The binder covers a largely hydrophobic patch on a glucokinase regulatory-like protein from Bacillaceae, where the edge of a β-strand lies exposed between helices. It is a 72-residue minibinder that pairs its third strand with this edge and rests its second helix alongside. All structures and binding effects described here are model predictions, not experimental findings.

Target sequence: MKIDTASTKEILHVMNKEDQKVALAVQEVLPNVEVAVEFVSELFQKEGRLIYVGAGTSGRTPYVIGALRYAKSVKAKTVALSCNGNSLIGKEADHSIEVVVGPEVLTGFTRLKAASAHKMILNMISTAAMIKVGKAYENLMIDVHVSNEKLKERAIGIICKITGVSYEQASQTLEEANNEVKTAVIMIKTNENYDTAKTLLNNAGGYVRKAIEHYV

Starting binder sequence: SELRRRLQELLPDSPIEIISGKNILIVQFEVNGEVIELIFIGRGFLEDDLSEETIELVVRVAARVVEDVRRS

In silico complex, binder last:
């Protein structure tokens, strides 16, 4: 298209038509997005390191490669996000998402479709990981009534699995929580005392996920 | 914020843009006319909720990028 002769209406229709292709390009890489969701959900459940996302929207990859290498050297998980297949940044990261959106409409707007794809993918990763963590709390939060040593060991195991803390910390917190598994999980996740965690749980109708979400 | 302070020490002459959400942190700055964008996914990125470990990682990644760009 020649920008000098295009009407505003023509420019907007071309841009909108090209933007529609972005969602289809993202659809093609959903399996790779799933892997990134698993990385992030693990981080949210365990006090792991940050995930660095190296994005190559402009084709300026040298600084991204350096950042990916450094992050990896300090044991951070890394994800390369690029709009080119077979990218150099993809080889440097623990996982690669290569979303091919096609050429931009105009040279001066080279980041429009790539930026849109990357925003969609980043939002998907963040949101899906939060949903998955919420489902894990619901599926694992059994109303365990600790009445003997075997049930106490199971409760400690549940707390460890949900929160990622050591057996010793889980055991200590469970005791401080009067053997209430849900309250112990909230105490660990919010770093609040028993009375506060109990109030948060009650205000959330007994659902740990809601209590933690409202705490923020 | 402590993150902004540490980044400003590294880049005294560059404006630092920090865009934070609950789980996404974007840091933007300029080196030798090149706009740099660093993207992190994690927990608790709102305002002064950043842990020292998070701040240290972001600053060290930024420092490595600054070094690489100035060397090129």

Each trial is made from, and compared with, the best design so far, called the reference. A change is carried forward only when its design becomes the new reference.

Trial 1 combines Glu37→Asn, in the binder's pairing strand, with Arg43→Glu in the following loop. Glu37 grazes target Tyr63, and Arg43 lies against target Phe44. Predicted affinity is much lower. The model finds no reliable placement for the variant, so neither change can be singled out.

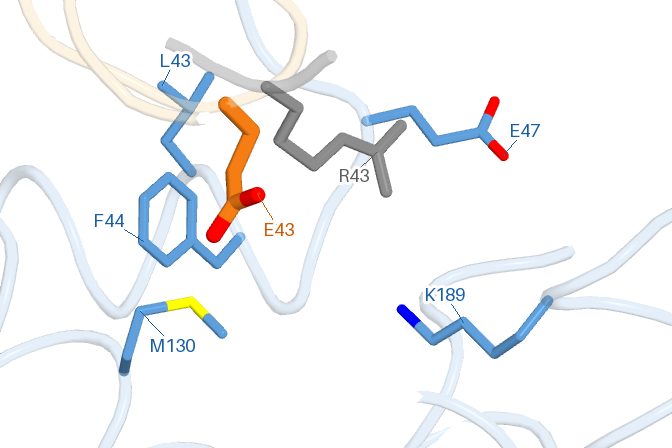
Arg43→Glu overlaid on the reference pose near target Leu43, Phe44 and Glu47, with the old side chain gray, the new one orange and target residues blue. Only one of the repeated predictions is pictured each time, with dashes for its possible hydrogen bonds; the description keeps to bonds found in a majority of the models.

Trial 2 makes Leu38→Phe in the same strand and Asp68→Leu in the second helix. Leu38 rests on target Tyr52, while Asp68 only brushes target Gly66. The pair underperforms in silico. Its binding geometry is uncertain, and crowding by the larger ring is only one possible cause.

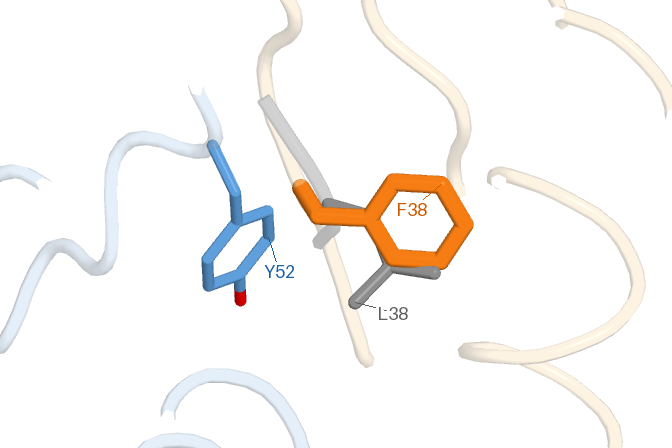
Leu38→Phe overlaid on the reference pose beside target Tyr52.

Trial 3 tests Glu37→Thr alone, at the strand position that skims target Tyr63. The variant is expected to be a weaker binder. It has no dependable pose, and the glutamate's slight contact does not explain the loss.

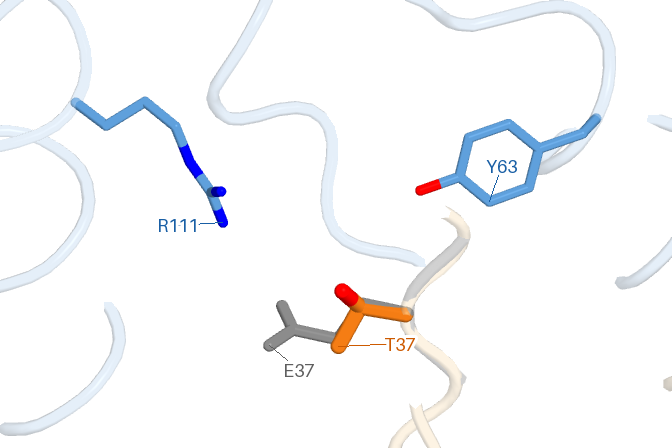
Glu37→Thr overlaid on the reference pose, with target Tyr63 and Arg111.

In trial 4, Asn23→Tyr replaces a binder loop residue that touches target Phe44 and hydrogen-bonds to target Ser126. By the model, this design is less likely to bind. No clear pose emerges, but a tyrosine ring may be too bulky for the space between these target helices.

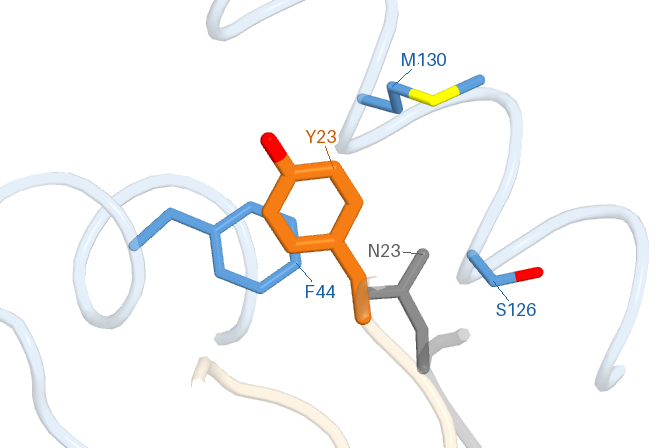
Asn23→Tyr with target Phe44, Ser126 and Met130.

Trial 5, Arg43→Lys, keeps the positive charge of the loop residue lying against target Phe44. The change is predicted to weaken binding. The variant cannot be placed with confidence, though the result suggests that charge alone does not replace arginine, whose flat guanidinium group can suit an aromatic neighbour.

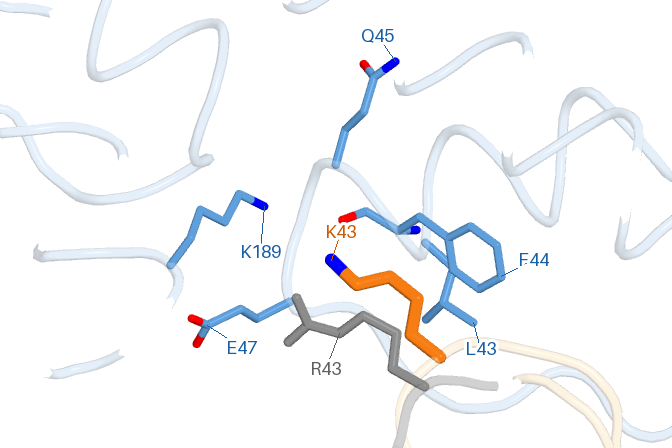
Arg43→Lys overlaid on the reference pose near target Leu43, Phe44 and Glu47.

Trial 6 makes Ile41→Leu in the pairing strand, where isoleucine contacts target Val40 and Val53 and shares a backbone hydrogen bond with target Ile51. Predicted affinity is higher, and this design becomes the reference. Leucine keeps the backbone bond and the Val53 contact. Binder Lys22 now reaches target Met130, and binder Asn23 settles against target Ser126, bonding to its backbone. Binder Ile24 and Val61 lose target Ser126 and Ala67 respectively, and the salt bridge from binder Glu34 to target Arg60 disappears. Moving the side chain's branch away from the backbone may let the nearby loop sit better.

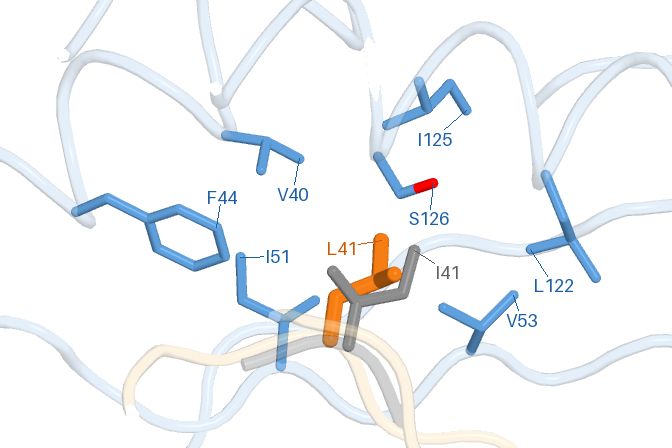
Ile41→Leu among target Val40, Ile51, Val53 and Ile125.

Trial 7 pairs Phe40→Asn with Asp68→Asn. Binder Phe40, in the pairing strand, covers target Leu50 and Tyr52, while Asp68 grazes target Gly66. The design is far less likely to bind, by the model, and lacks a reliable pose. Losing the ring's hydrophobic cover is a plausible cause, although the changes are not tested separately.

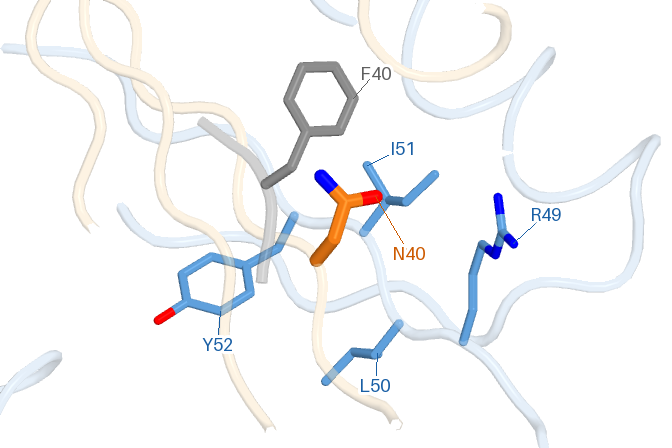
Phe40→Asn with target Arg49, Leu50, Ile51 and Tyr52.

In trial 8, Ile24→Met alters a residue of the binder's second strand that leans on target Leu122. The variant underperforms the reference in silico. Methionine only brushes target Leu122, Asn123 and Ser126. Binder Val69 gains contact with target Tyr63, but the loop contacts acquired in trial 6 are lost. The stiffer, β-branched isoleucine may help hold that loop in place.

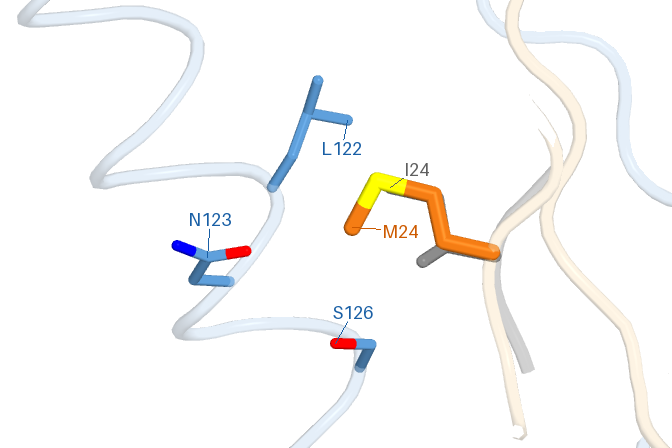
Ile24→Met beside target Leu122, Asn123 and Ser126.

Trial 9 applies Glu37→Thr to the Leu41 reference, in which the backbone of Glu37 hydrogen-bonds to target Tyr63. This is expected to be a much weaker binder. No trustworthy pose shows why, and threonine could in principle make the same backbone bond.

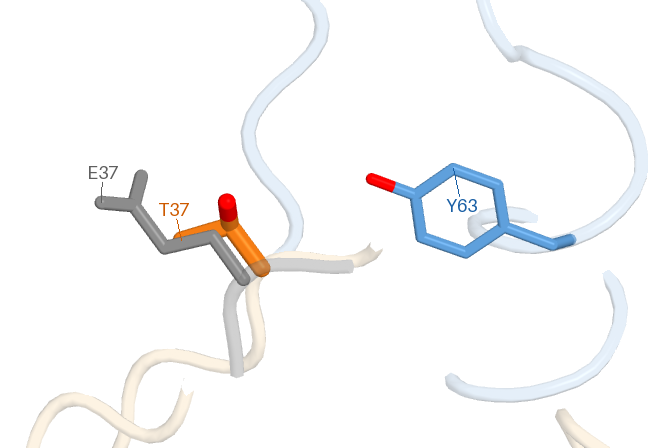
Glu37→Thr beside target Tyr63.

Trial 10, Phe40→Val, puts a smaller hydrophobic residue where the ring lies over target Leu50 and Tyr52. Predicted affinity is far lower. The model settles on no clear arrangement, but valine is probably too short to cover the same surface, however well it suits a strand.

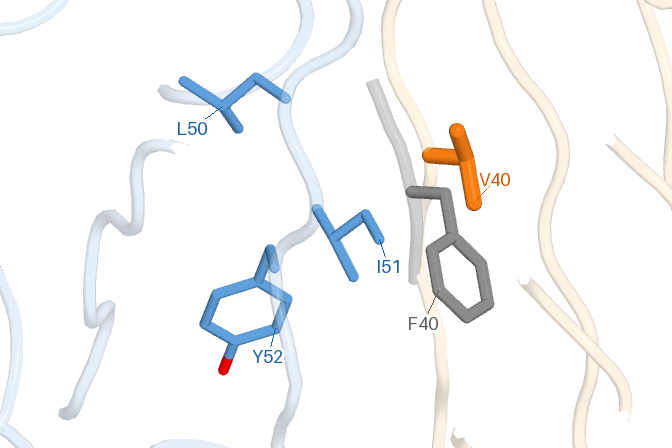
Phe40→Val with target Leu50, Ile51 and Tyr52.

Trial 11 makes Asn23→Ile. The loop asparagine contacts target Phe44 and Ser126 and hydrogen-bonds to the serine's backbone. The change is predicted to strengthen binding and joins Leu41 in the reference. Isoleucine gives up the hydrogen bond but nestles among target Val40, Phe44, Ser126, Ala129 and Met130, while binder Leu41 gains packing against target Ile51. This mostly nonpolar pocket seems to prefer a compact aliphatic group to either a polar amide or the large tyrosine of trial 4.

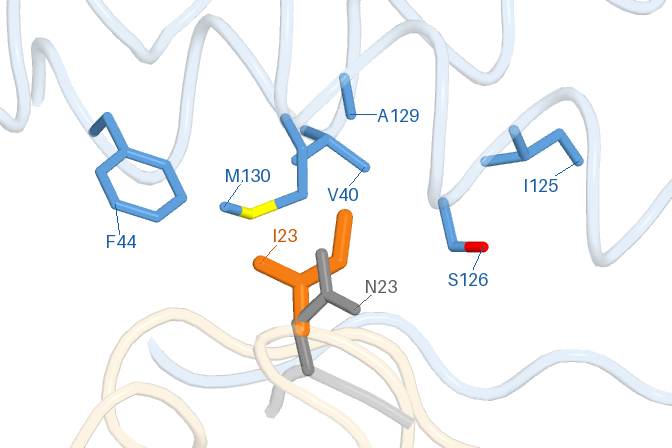
Asn23→Ile among target Val40, Phe44, Ser126, Ala129 and Met130.

Trial 12 combines Glu37→Ile with Val58→Glu in the second helix. Glu37 bonds through its backbone to target Tyr63, and Val58 lightly touches target Leu50. The pair greatly underperforms in silico, with no dependable pose. A charge near the target leucine could be costly, but so could the loss of Glu37.

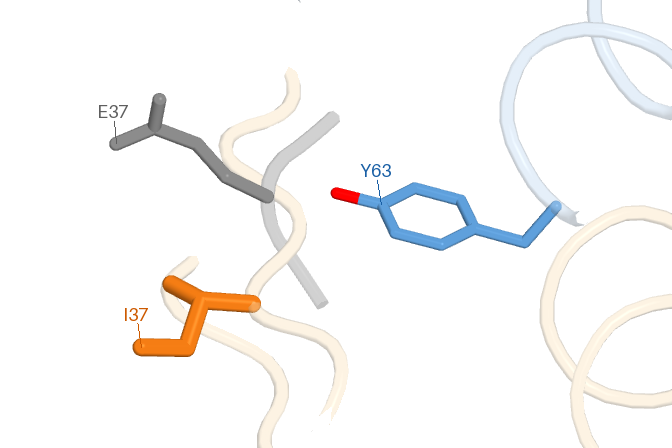
Glu37→Ile overlaid on the reference pose beside target Tyr63.

Trial 13 tests Glu37→Thr with Ile23 now present and the glutamate's backbone still bonded to target Tyr63. By the model, the variant is much less likely to bind. The binder shifts, leaving threonine in faint contact with target Gly54 and Leu122. Binder Ile23 trades target Ser126 for Val133, and binder Ile24 and Ile36 lose target Leu122 and Tyr63 respectively. Position 37 may therefore influence how the whole strand sits, despite its sparse contacts.

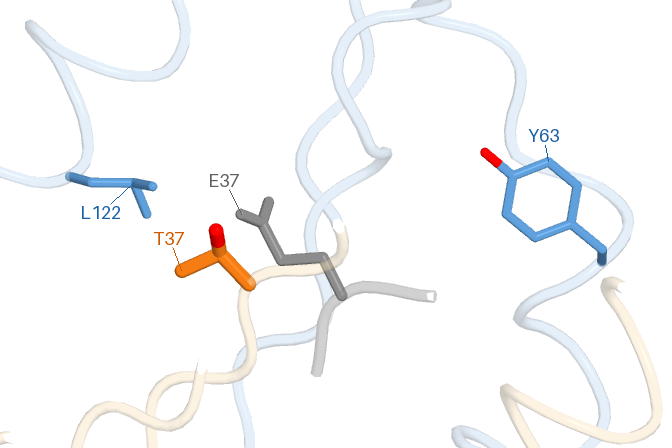
Glu37→Thr with target Tyr63 and Leu122.

In trial 14, Phe40→Met swaps the ring on target Leu50 and Tyr52 for a long, flexible nonpolar chain. It is predicted to weaken binding greatly. Methionine keeps the Tyr52 contact but loses Leu50, suggesting that a broad, rigid ring is needed to span both.

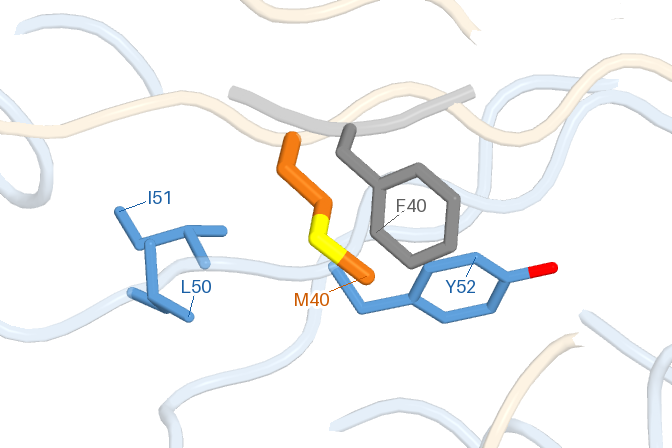
Phe40→Met with target Leu50, Ile51 and Tyr52.

Trial 15 makes Phe40→Tyr together with Thr54→Arg in the second helix. Phe40 covers target Leu50 and Tyr52, and Thr54 skims the same leucine. The result is expected to be a far weaker binder. In a shifted pose, tyrosine only grazes target Leu50 and arginine scarcely reaches target Arg49. Binder Ile24 and Leu41 lose their packing against target Leu122 and Ile51 respectively. A hydroxyl on a nonpolar surface, repulsion between the arginines, or both could be responsible.

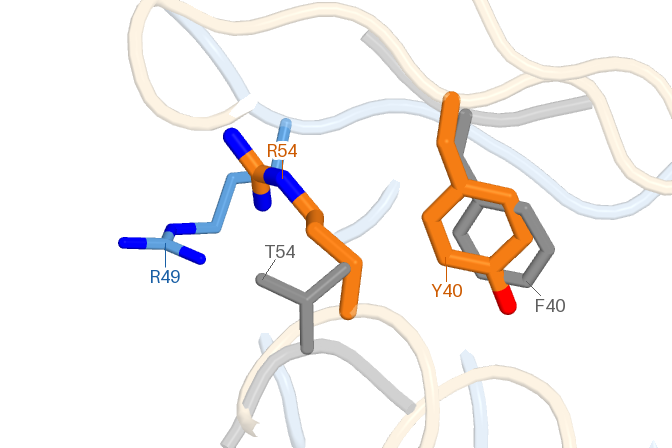
Phe40→Tyr and Thr54→Arg near target Arg49, with the old binder overlaid on the new pose.

Trial 16 combines Glu37→Ser, at the position whose backbone bonds to target Tyr63, with Arg60→Ser, where the binder's second helix meets target Tyr70. Predicted affinity is much lower. Without a reliable pose the cause stays open, though the result is in line with the other replacements of Glu37.

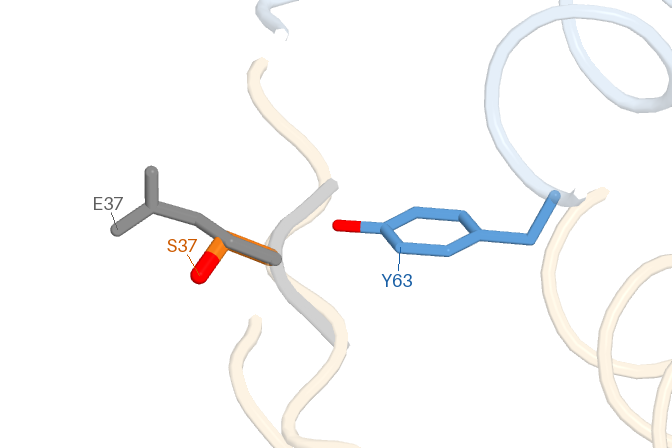
Glu37→Ser overlaid on the reference pose beside target Tyr63.

Trial 17 makes Leu57→Ile and Arg60→Gly, both in the second helix. Leu57 contacts target Leu50 and Val74, and Arg60 lies against target Tyr70. The design outperforms the reference in silico and takes its place. Isoleucine keeps the leucine's partners, while glycine hardly touches Tyr70. Binder Val61 gains target Tyr52 and Ala67, and binder Arg64 gains target Gly66, although binder Ile24 loses target Leu122. Glycine usually destabilizes a helix, but less bulk here, or the reshaped residue 57, may let this one sit closer. Neither change can be credited alone.

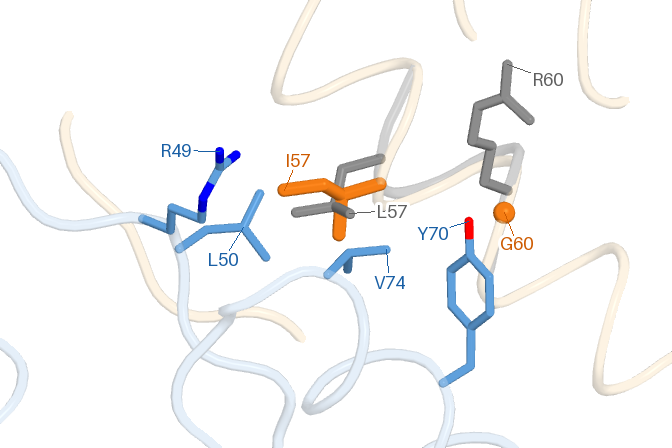
Leu57→Ile and Arg60→Gly with target Arg49, Leu50, Tyr70 and Val74.

Trial 18 pairs Leu41→Ile with Ser72→Gln at the binder's C-terminus. Leu41 contacts target Val40, Ile51, Val53 and Ile125, whereas Ser72 has no lasting target contact. The variant is less likely to bind, by the model. Isoleucine keeps the backbone bond to Ile51 but misses Ile125, and glutamine finds no steady partner. Binder Ile24 gains target Ser126, while binder Ile23 and Val61 lose target Val40 and Tyr52 respectively. Together with trial 6, this points to leucine's shape fitting better at position 41.

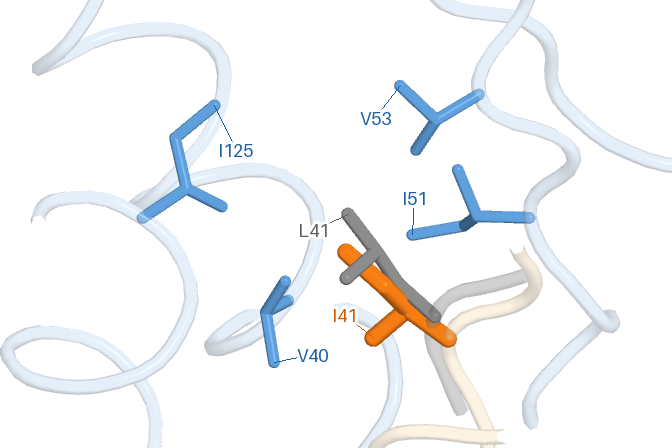
Leu41→Ile among target Val40, Ile51, Val53 and Ile125.

The best design overall comes from trial 17 and carries Asn23→Ile, Ile41→Leu, Leu57→Ile and Arg60→Gly. It is expected to be a much stronger binder than the starting design, and its interface is modelled with confidence.

Final binder sequence: SELRRRLQELLPDSPIEIISGKIILIVQFEVNGEVIELIFLGRGFLEDDLSEETIEIVVGVAARVVEDVRRS

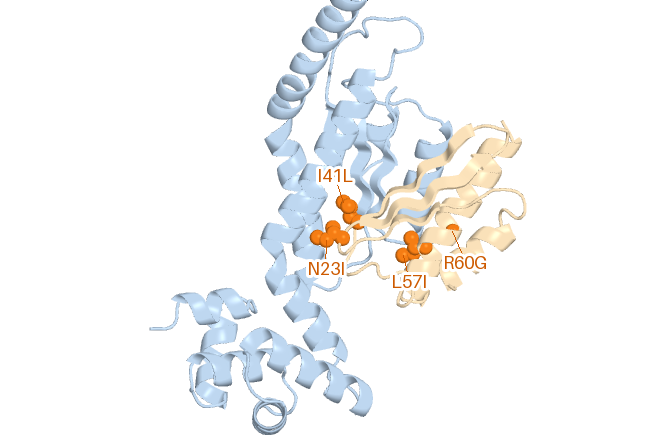
The whole final complex, with the target pale blue, the binder pale orange and the side chains that differ from the start as orange spheres.

Against this target, the predictions favor a binder strand whose Ile39 and Leu41 pair through their backbones with target Val53 and Ile51, with close-fitting nonpolar side chains on both faces. On one face, they prefer leucine at binder position 41, reaching target Ile125, and a compact isoleucine at loop position 23, between target Val40, Phe44, Ala129 and Met130. Isoleucine at position 24 and arginine at position 43 fare better than the replacements tried. On the other face, binder Leu38 rests on target Tyr52, and Phe40 spans target Leu50 and Tyr52. The binder's helix extends this cover through Ile57, Val61, Arg64 and Val65, from target Leu50 and Val74 to Tyr63, with glycine at position 60 favored in combination with Ile57.

The predictions argue against a smaller or more flexible residue at binder position 40, a bulky ring at 23 and methionine at 24. They also favor keeping Glu37: it touches little of the target, yet threonine alone, and every combination that replaces it, lowers predicted affinity.